# Tuning a minibinder against a bacterial DUF3293 protein

The starting design is an 82-residue minibinder that lays two helices and their connecting loop against its target, a bacterial DUF3293 domain-containing protein.

Target sequence: MSSLPDVYFQTRFRSSAPVLQWPKAFAIVTAWPTTGEIWSEEEIQIQAKRLQEVLKQRDAWRAELTGYSPEDGHAEPGWAVELNFDEACTLGLFFRQHALYWVVEDQLFVSLCDSERQPVLVGSFRDKLDRNF

Starting design: EERERRERRENRRKGALFMVEIIMLAADLFADEPDNPFGRMDDEHFDEFFSYAIRVLREGGLEEEARKVERIYRRFRRRRRR

The binder's first helix meets a largely hydrophobic patch that includes target V54, L83, L91 and F94. Its loop runs past target E43, I46, R50 and R96, and its second helix rests on target L93, F94 and R96. All structures and outcomes here are model predictions, with no experimental testing behind them.

Every substitution is in the binder, and each mutant is compared with the template, the best design up to that point.

## 1. R40E

Q: Binder R40, in the loop, forms a salt bridge with target E43. What does reversing its charge do?

A: The modelled interaction stays about as strong, and the template stands. E40 makes a salt bridge with target R50 and a hydrogen bond to target Q47, so new polar partners may offset the lost one.

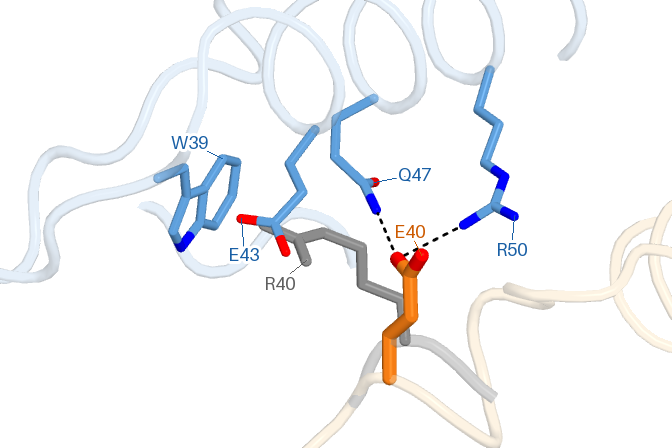
R40E near target W39, E43, Q47 and R50, with the old side chain gray, the new one orange and target residues blue. Each close-up shows one of several predicted models, with close polar atoms joined by dashes; a bond that most other predictions lack is treated as absent in the text.

## 2. H45Y

Q: Binder H45, in the second helix, lies against target R96. How does tyrosine fare there?

A: It is predicted to strengthen binding, and the mutant becomes the template. Y45 keeps the R96 contact and adds a hydrogen bond to the backbone of target L93. A larger ring with a hydrogen-bond donor seems to suit this spot.

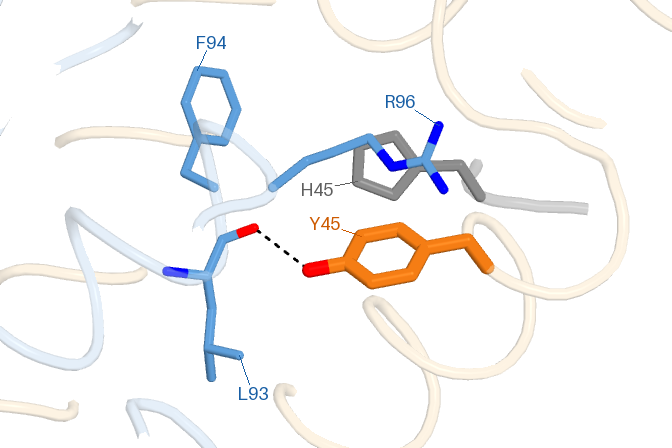
H45Y with target L93, F94 and R96.

## 3. R40K

Q: Binder R40 still pairs with target E43. What if lysine supplies the positive charge?

A: The score is essentially level, so R40 stays. K40 preserves the salt bridge, and its backbone hydrogen-bonds to target R96. The two basic residues appear interchangeable here.

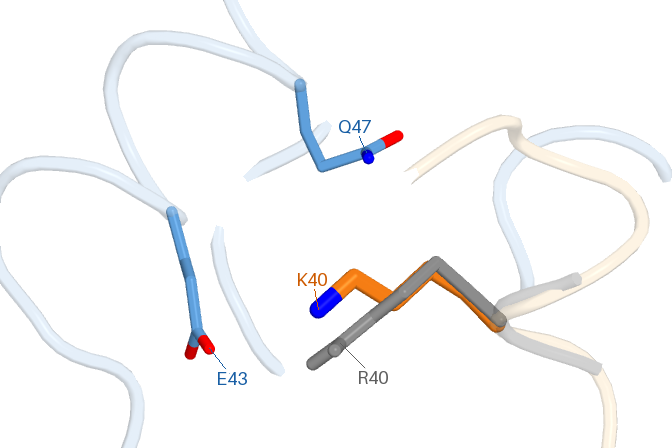
R40K beside target E43 and Q47.

## 4. N11P, M19L and R40Q

Q: In the first helix, binder N11 hydrogen-bonds to target N84 and binder M19 touches target T90, while loop residue R40 pairs with target E43. What follows from changing all three?

A: The modelled interaction gets far weaker, and the mutant is dropped. It has no reliable placement on the target. Proline lacks the backbone NH that a helix uses, making N11P a plausible culprit, but the three effects cannot be separated.

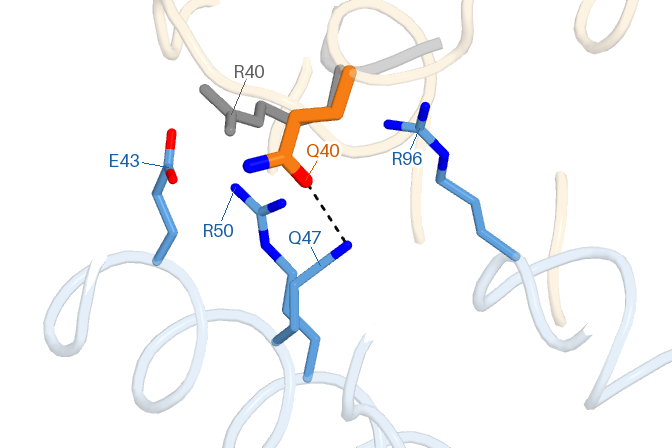
R40Q, one of the three substitutions, with target E43, Q47, R50 and R96.

## 5. R40L

Q: Leucine cannot form the salt bridge that binder R40 makes with target E43. How does it compare?

A: This mutant is superior by the score and takes over as template. L40 nestles against target W39, E43 and Q47, with a backbone hydrogen bond to target R96. Binder M41 also regains a contact with target F94. Closer packing around the loop may more than repay the lost charge pair.

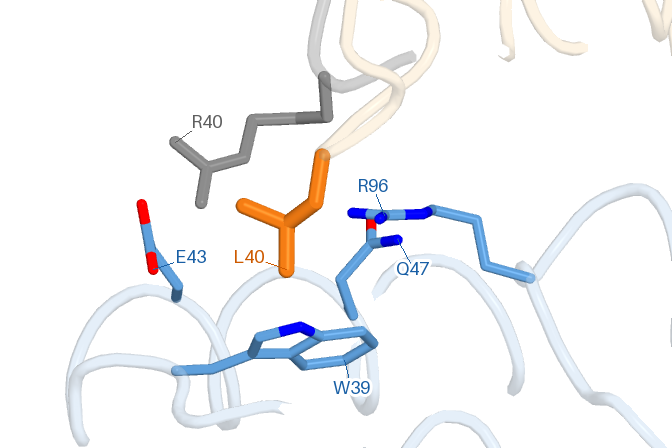
R40L among target W39, E43, Q47 and R96.

## 6. L40Y

Q: Binder L40 contacts target W39, E43, Q47 and R96. What does an aromatic ring do in its place?

A: Predicted binding hardly moves, and L40 remains. Y40 lies against target Q47, F94 and R96 and hydrogen-bonds to the F94 backbone, but leaves W39 and E43. It apparently trades one set of contacts for a comparable one.

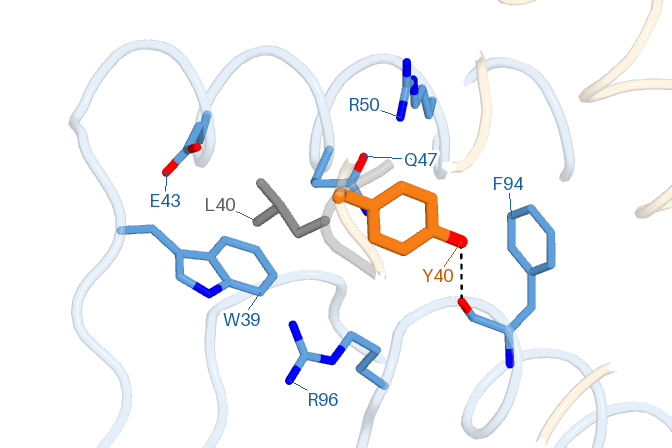
L40Y with target W39, E43, Q47, R50, F94 and R96.

## 7. M41I

Q: Binder M41 reaches from the loop to target F94. What happens with isoleucine?

A: The substitution is predicted to weaken binding and is not kept. I41 finds no consistent target partner, and binder I22 loses touch with target V54. A shorter, branched side chain probably cannot match methionine's flexible reach.

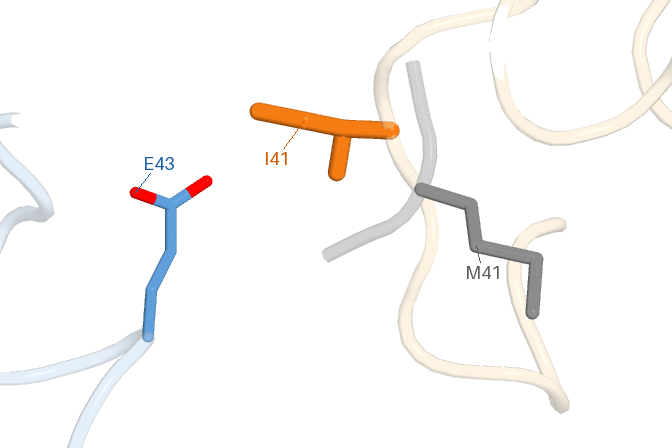
M41I near target E43, with the old binder superimposed on the new pose.

## 8. Y45M

Q: Binder Y45 rests on target R96 and hydrogen-bonds to the target L93 backbone. How does methionine do?

A: By the score it is far inferior, so the template keeps Y45. M45 still touches R96, but the hydrogen bond is gone. Losing both the flat ring and its donor group is the likely cost.

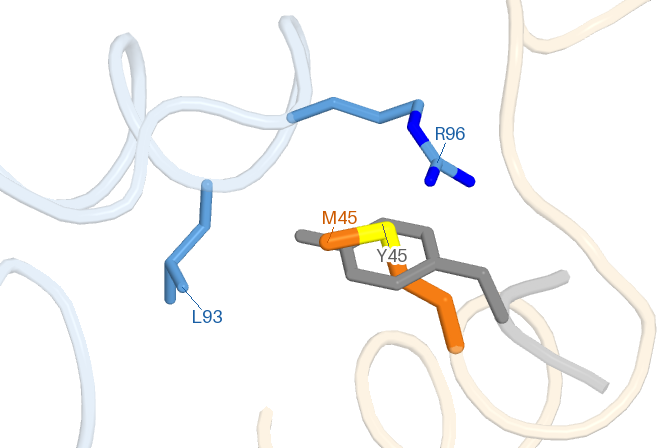
Y45M with target L93 and R96.

## 9. Y45H

Q: Binder Y45 has the same partners, target L93 and R96. What does a return to histidine bring in this template?

A: The modelled interaction gets weaker, though less so than with methionine, and Y45 stays. This time H45 makes both the L93 backbone bond and the R96 contact. The contacts alone therefore do not explain tyrosine's edge, which may lie in ring size or bond geometry.

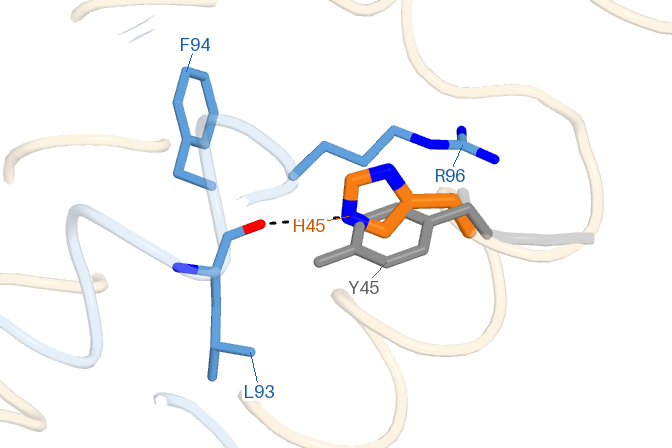
Y45H with target L93, F94 and R96.

## 10. F18Q

Q: Binder F18, in the first helix, sits among target R58, L83, E87 and L91. What is the effect of glutamine?

A: Predicted binding weakens sharply, and the mutant is set aside. The model no longer settles on a trustworthy complex. A polar amide probably cannot replace a broad ring covering two leucines and the nonpolar stems of charged residues.

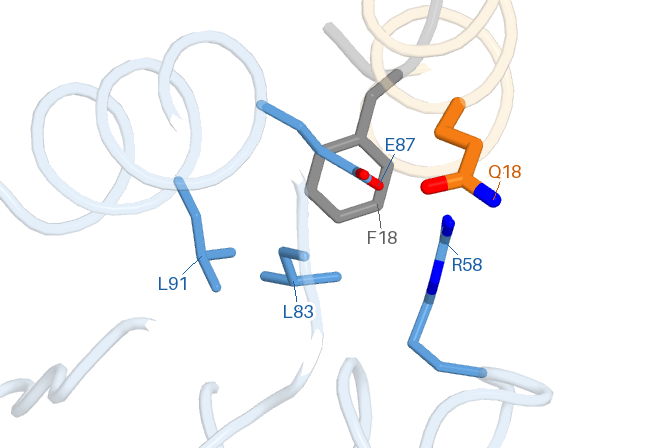
F18Q with target R58, L83, E87 and L91.

## 11. F18H, A26I and F30A

Q: Along the first helix, binder F18 contacts target R58, L83, E87 and L91, binder A26 touches target F94, and binder F30 lies on target R50. How does this triple mutant score?

A: It is far inferior, leaving the template unchanged. Its position on the target is uncertain. Added polarity at 18, crowding at 26 and the missing ring at 30 could each contribute, and none can be singled out.

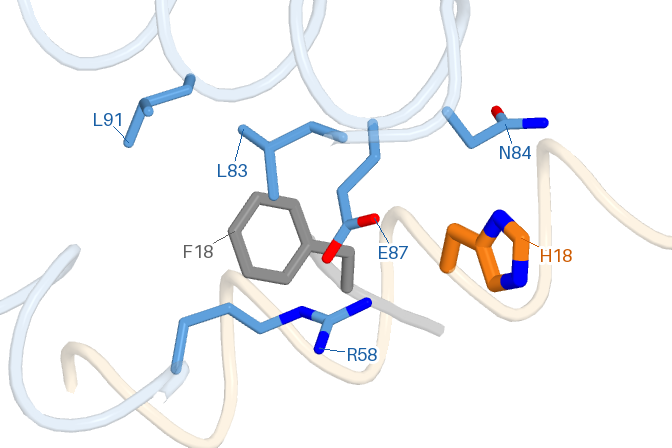
F18H, one of the three substitutions, with target R58, L83, N84, E87 and L91.

## 12. F30W

Q: Binder F30 leans on target R50. What does the larger ring system of tryptophan do?

A: The modelled interaction gets stronger, and W30 enters the template. It keeps R50 and also reaches target E53 and F94, while binder F18 picks up target V54. The broad indole plausibly spans the gap between the charged rim and the hydrophobic patch.

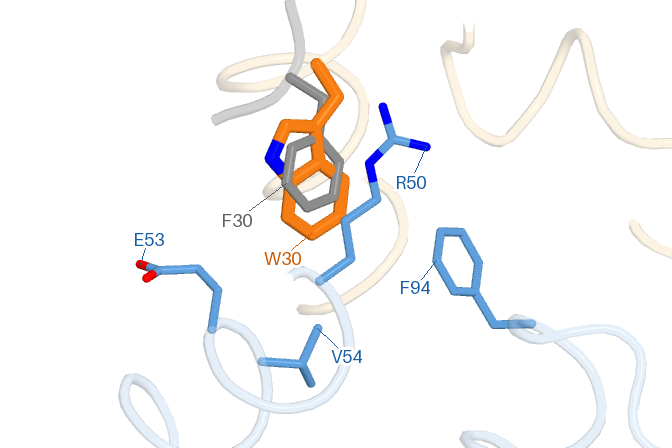
F30W with target R50, E53, V54 and F94.

## 13. D35G

Q: Binder D35, in the loop, touches target I46, and its backbone hydrogen-bonds to target R50. What comes of removing its side chain?

A: There is no clear change in predicted binding, so D35 is retained. The G35 backbone bonds to target Q47, binder P34 takes over the backbone bond to R50, and binder W30 hydrogen-bonds to target E53. The loop seems to rearrange with little net effect.

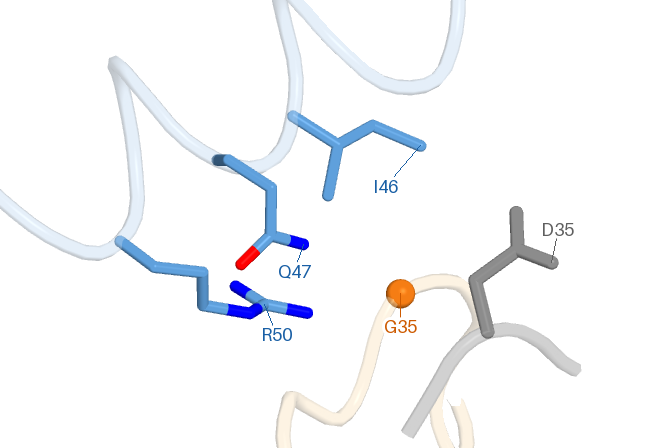
D35G near target I46, Q47 and R50.

## 14. N36L

Q: Binder N36, also in the loop, only grazes target R50. Does leucine make a difference?

A: The two designs score about the same, and the template holds. The L36 backbone hydrogen-bonds to R50, while binder D35 and P37 lose their contacts with it. Gains and losses along the loop appear to cancel.

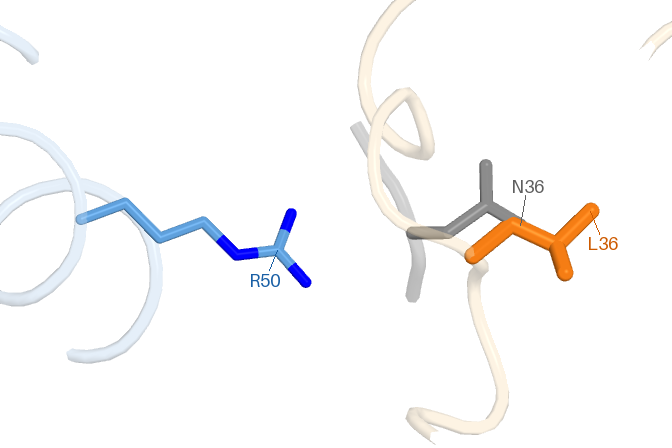
N36L beside target R50.

## 15. I22L, D35G and L40E

Q: Binder I22, in the first helix, contacts target V54, L91 and F94. In the loop, binder D35 meets target I46 and R50, and binder L40 now only brushes target E43, Q47, R50 and R96. What do the three substitutions do together?

A: They are predicted to strengthen binding, and all pass into the template. L22 keeps isoleucine's partners and adds target T90, and the G35 backbone bonds to target Q47. E40 lies against target R96 and makes a backbone hydrogen bond to it, though it also sits near the like charge of target E43.

Leucine may fit the patch better, since G35 and E40 each made little difference when introduced alone. Those were different templates, however, and I22L is never tested by itself, so the credit stays with the combination.

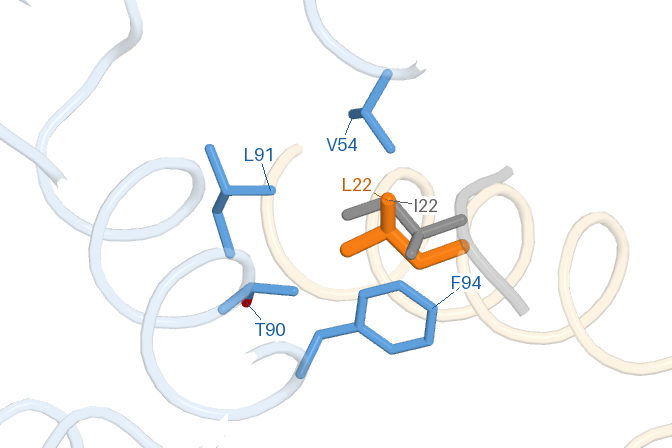
I22L, one of the three substitutions, with target V54, T90, L91 and F94.

## 16. F18V

Q: Binder F18 now contacts target V54, R58, E87, T90 and L91. How does a smaller hydrophobic residue fare?

A: Valine is predicted to weaken binding greatly and is not adopted. V18 reaches only E87 and T90, and binder M41 loses target F94. Taken with the glutamine mutant, this suggests that the site needs bulk as well as nonpolar character.

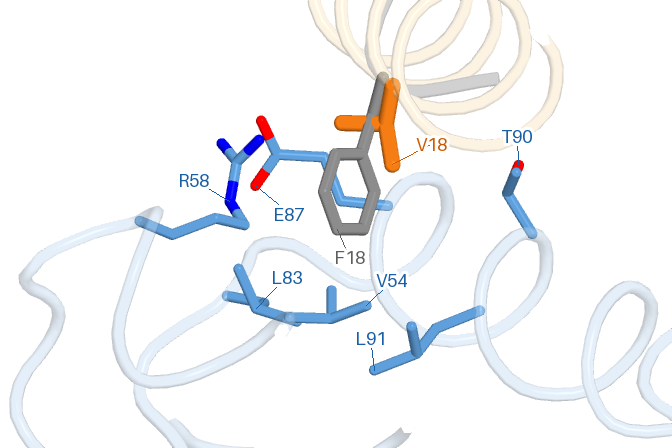
F18V with target V54, R58, L83, E87, T90 and L91.

## 17. K14R

Q: Binder K14, in the first helix, lies against target E87. What does arginine change?

A: The modelled interaction is about equal, and K14 stays. R14 adds a salt bridge to E87, but such a pair at the edge of the interface may gain little in competition with water.

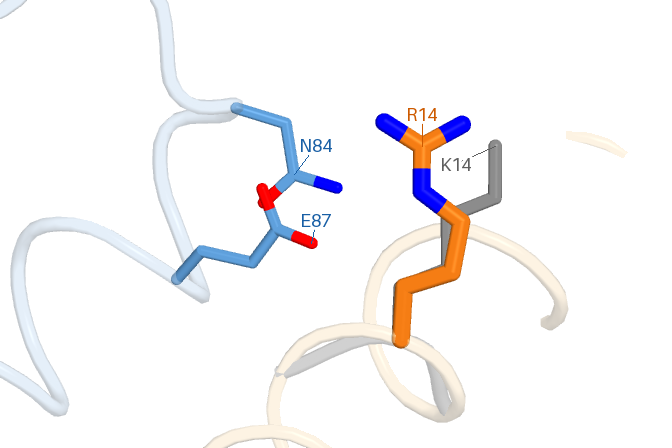
K14R near target N84 and E87.

## The resulting design

The best design overall is the mutant carrying I22L, F30W, D35G, R40E and H45Y relative to the start. It is far superior to the starting design by the score, and its interface is predicted with confidence.

Final sequence: EERERRERRENRRKGALFMVELIMLAADLWADEPGNPFGEMDDEYFDEFFSYAIRVLREGGLEEEARKVERIYRRFRRRRRR

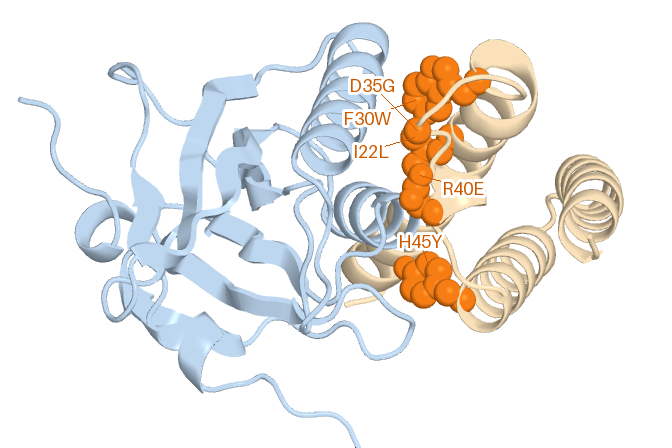
The whole final complex, with the target pale blue, the binder pale orange and the side chains that differ from the start as orange spheres.

## What this target wants

The predictions favor broad nonpolar coverage of target V54, T90, L91, L93 and F94. The binder's first helix provides much of it through a large hydrophobic ring at 18, an aliphatic residue at 22 and tryptophan at 30, which also reaches target R50 and E53. From the loop, the long, flexible M41 extends to target F94. In the second helix, tyrosine is favored at 45, between target R96 and the L93 backbone. Binder F49 and Y52 also cover target L93, though neither is varied.

Binder positions 35, 36 and 40 are more tolerant, and much of the loop's hydrogen bonding comes from its backbone. Salt bridges from 14 or 40 bring no evident advantage.

The models disfavor a small or polar residue at 18, isoleucine at 41, and methionine or histidine at 45. Proline in the first helix also deserves caution, although it appears only alongside other substitutions.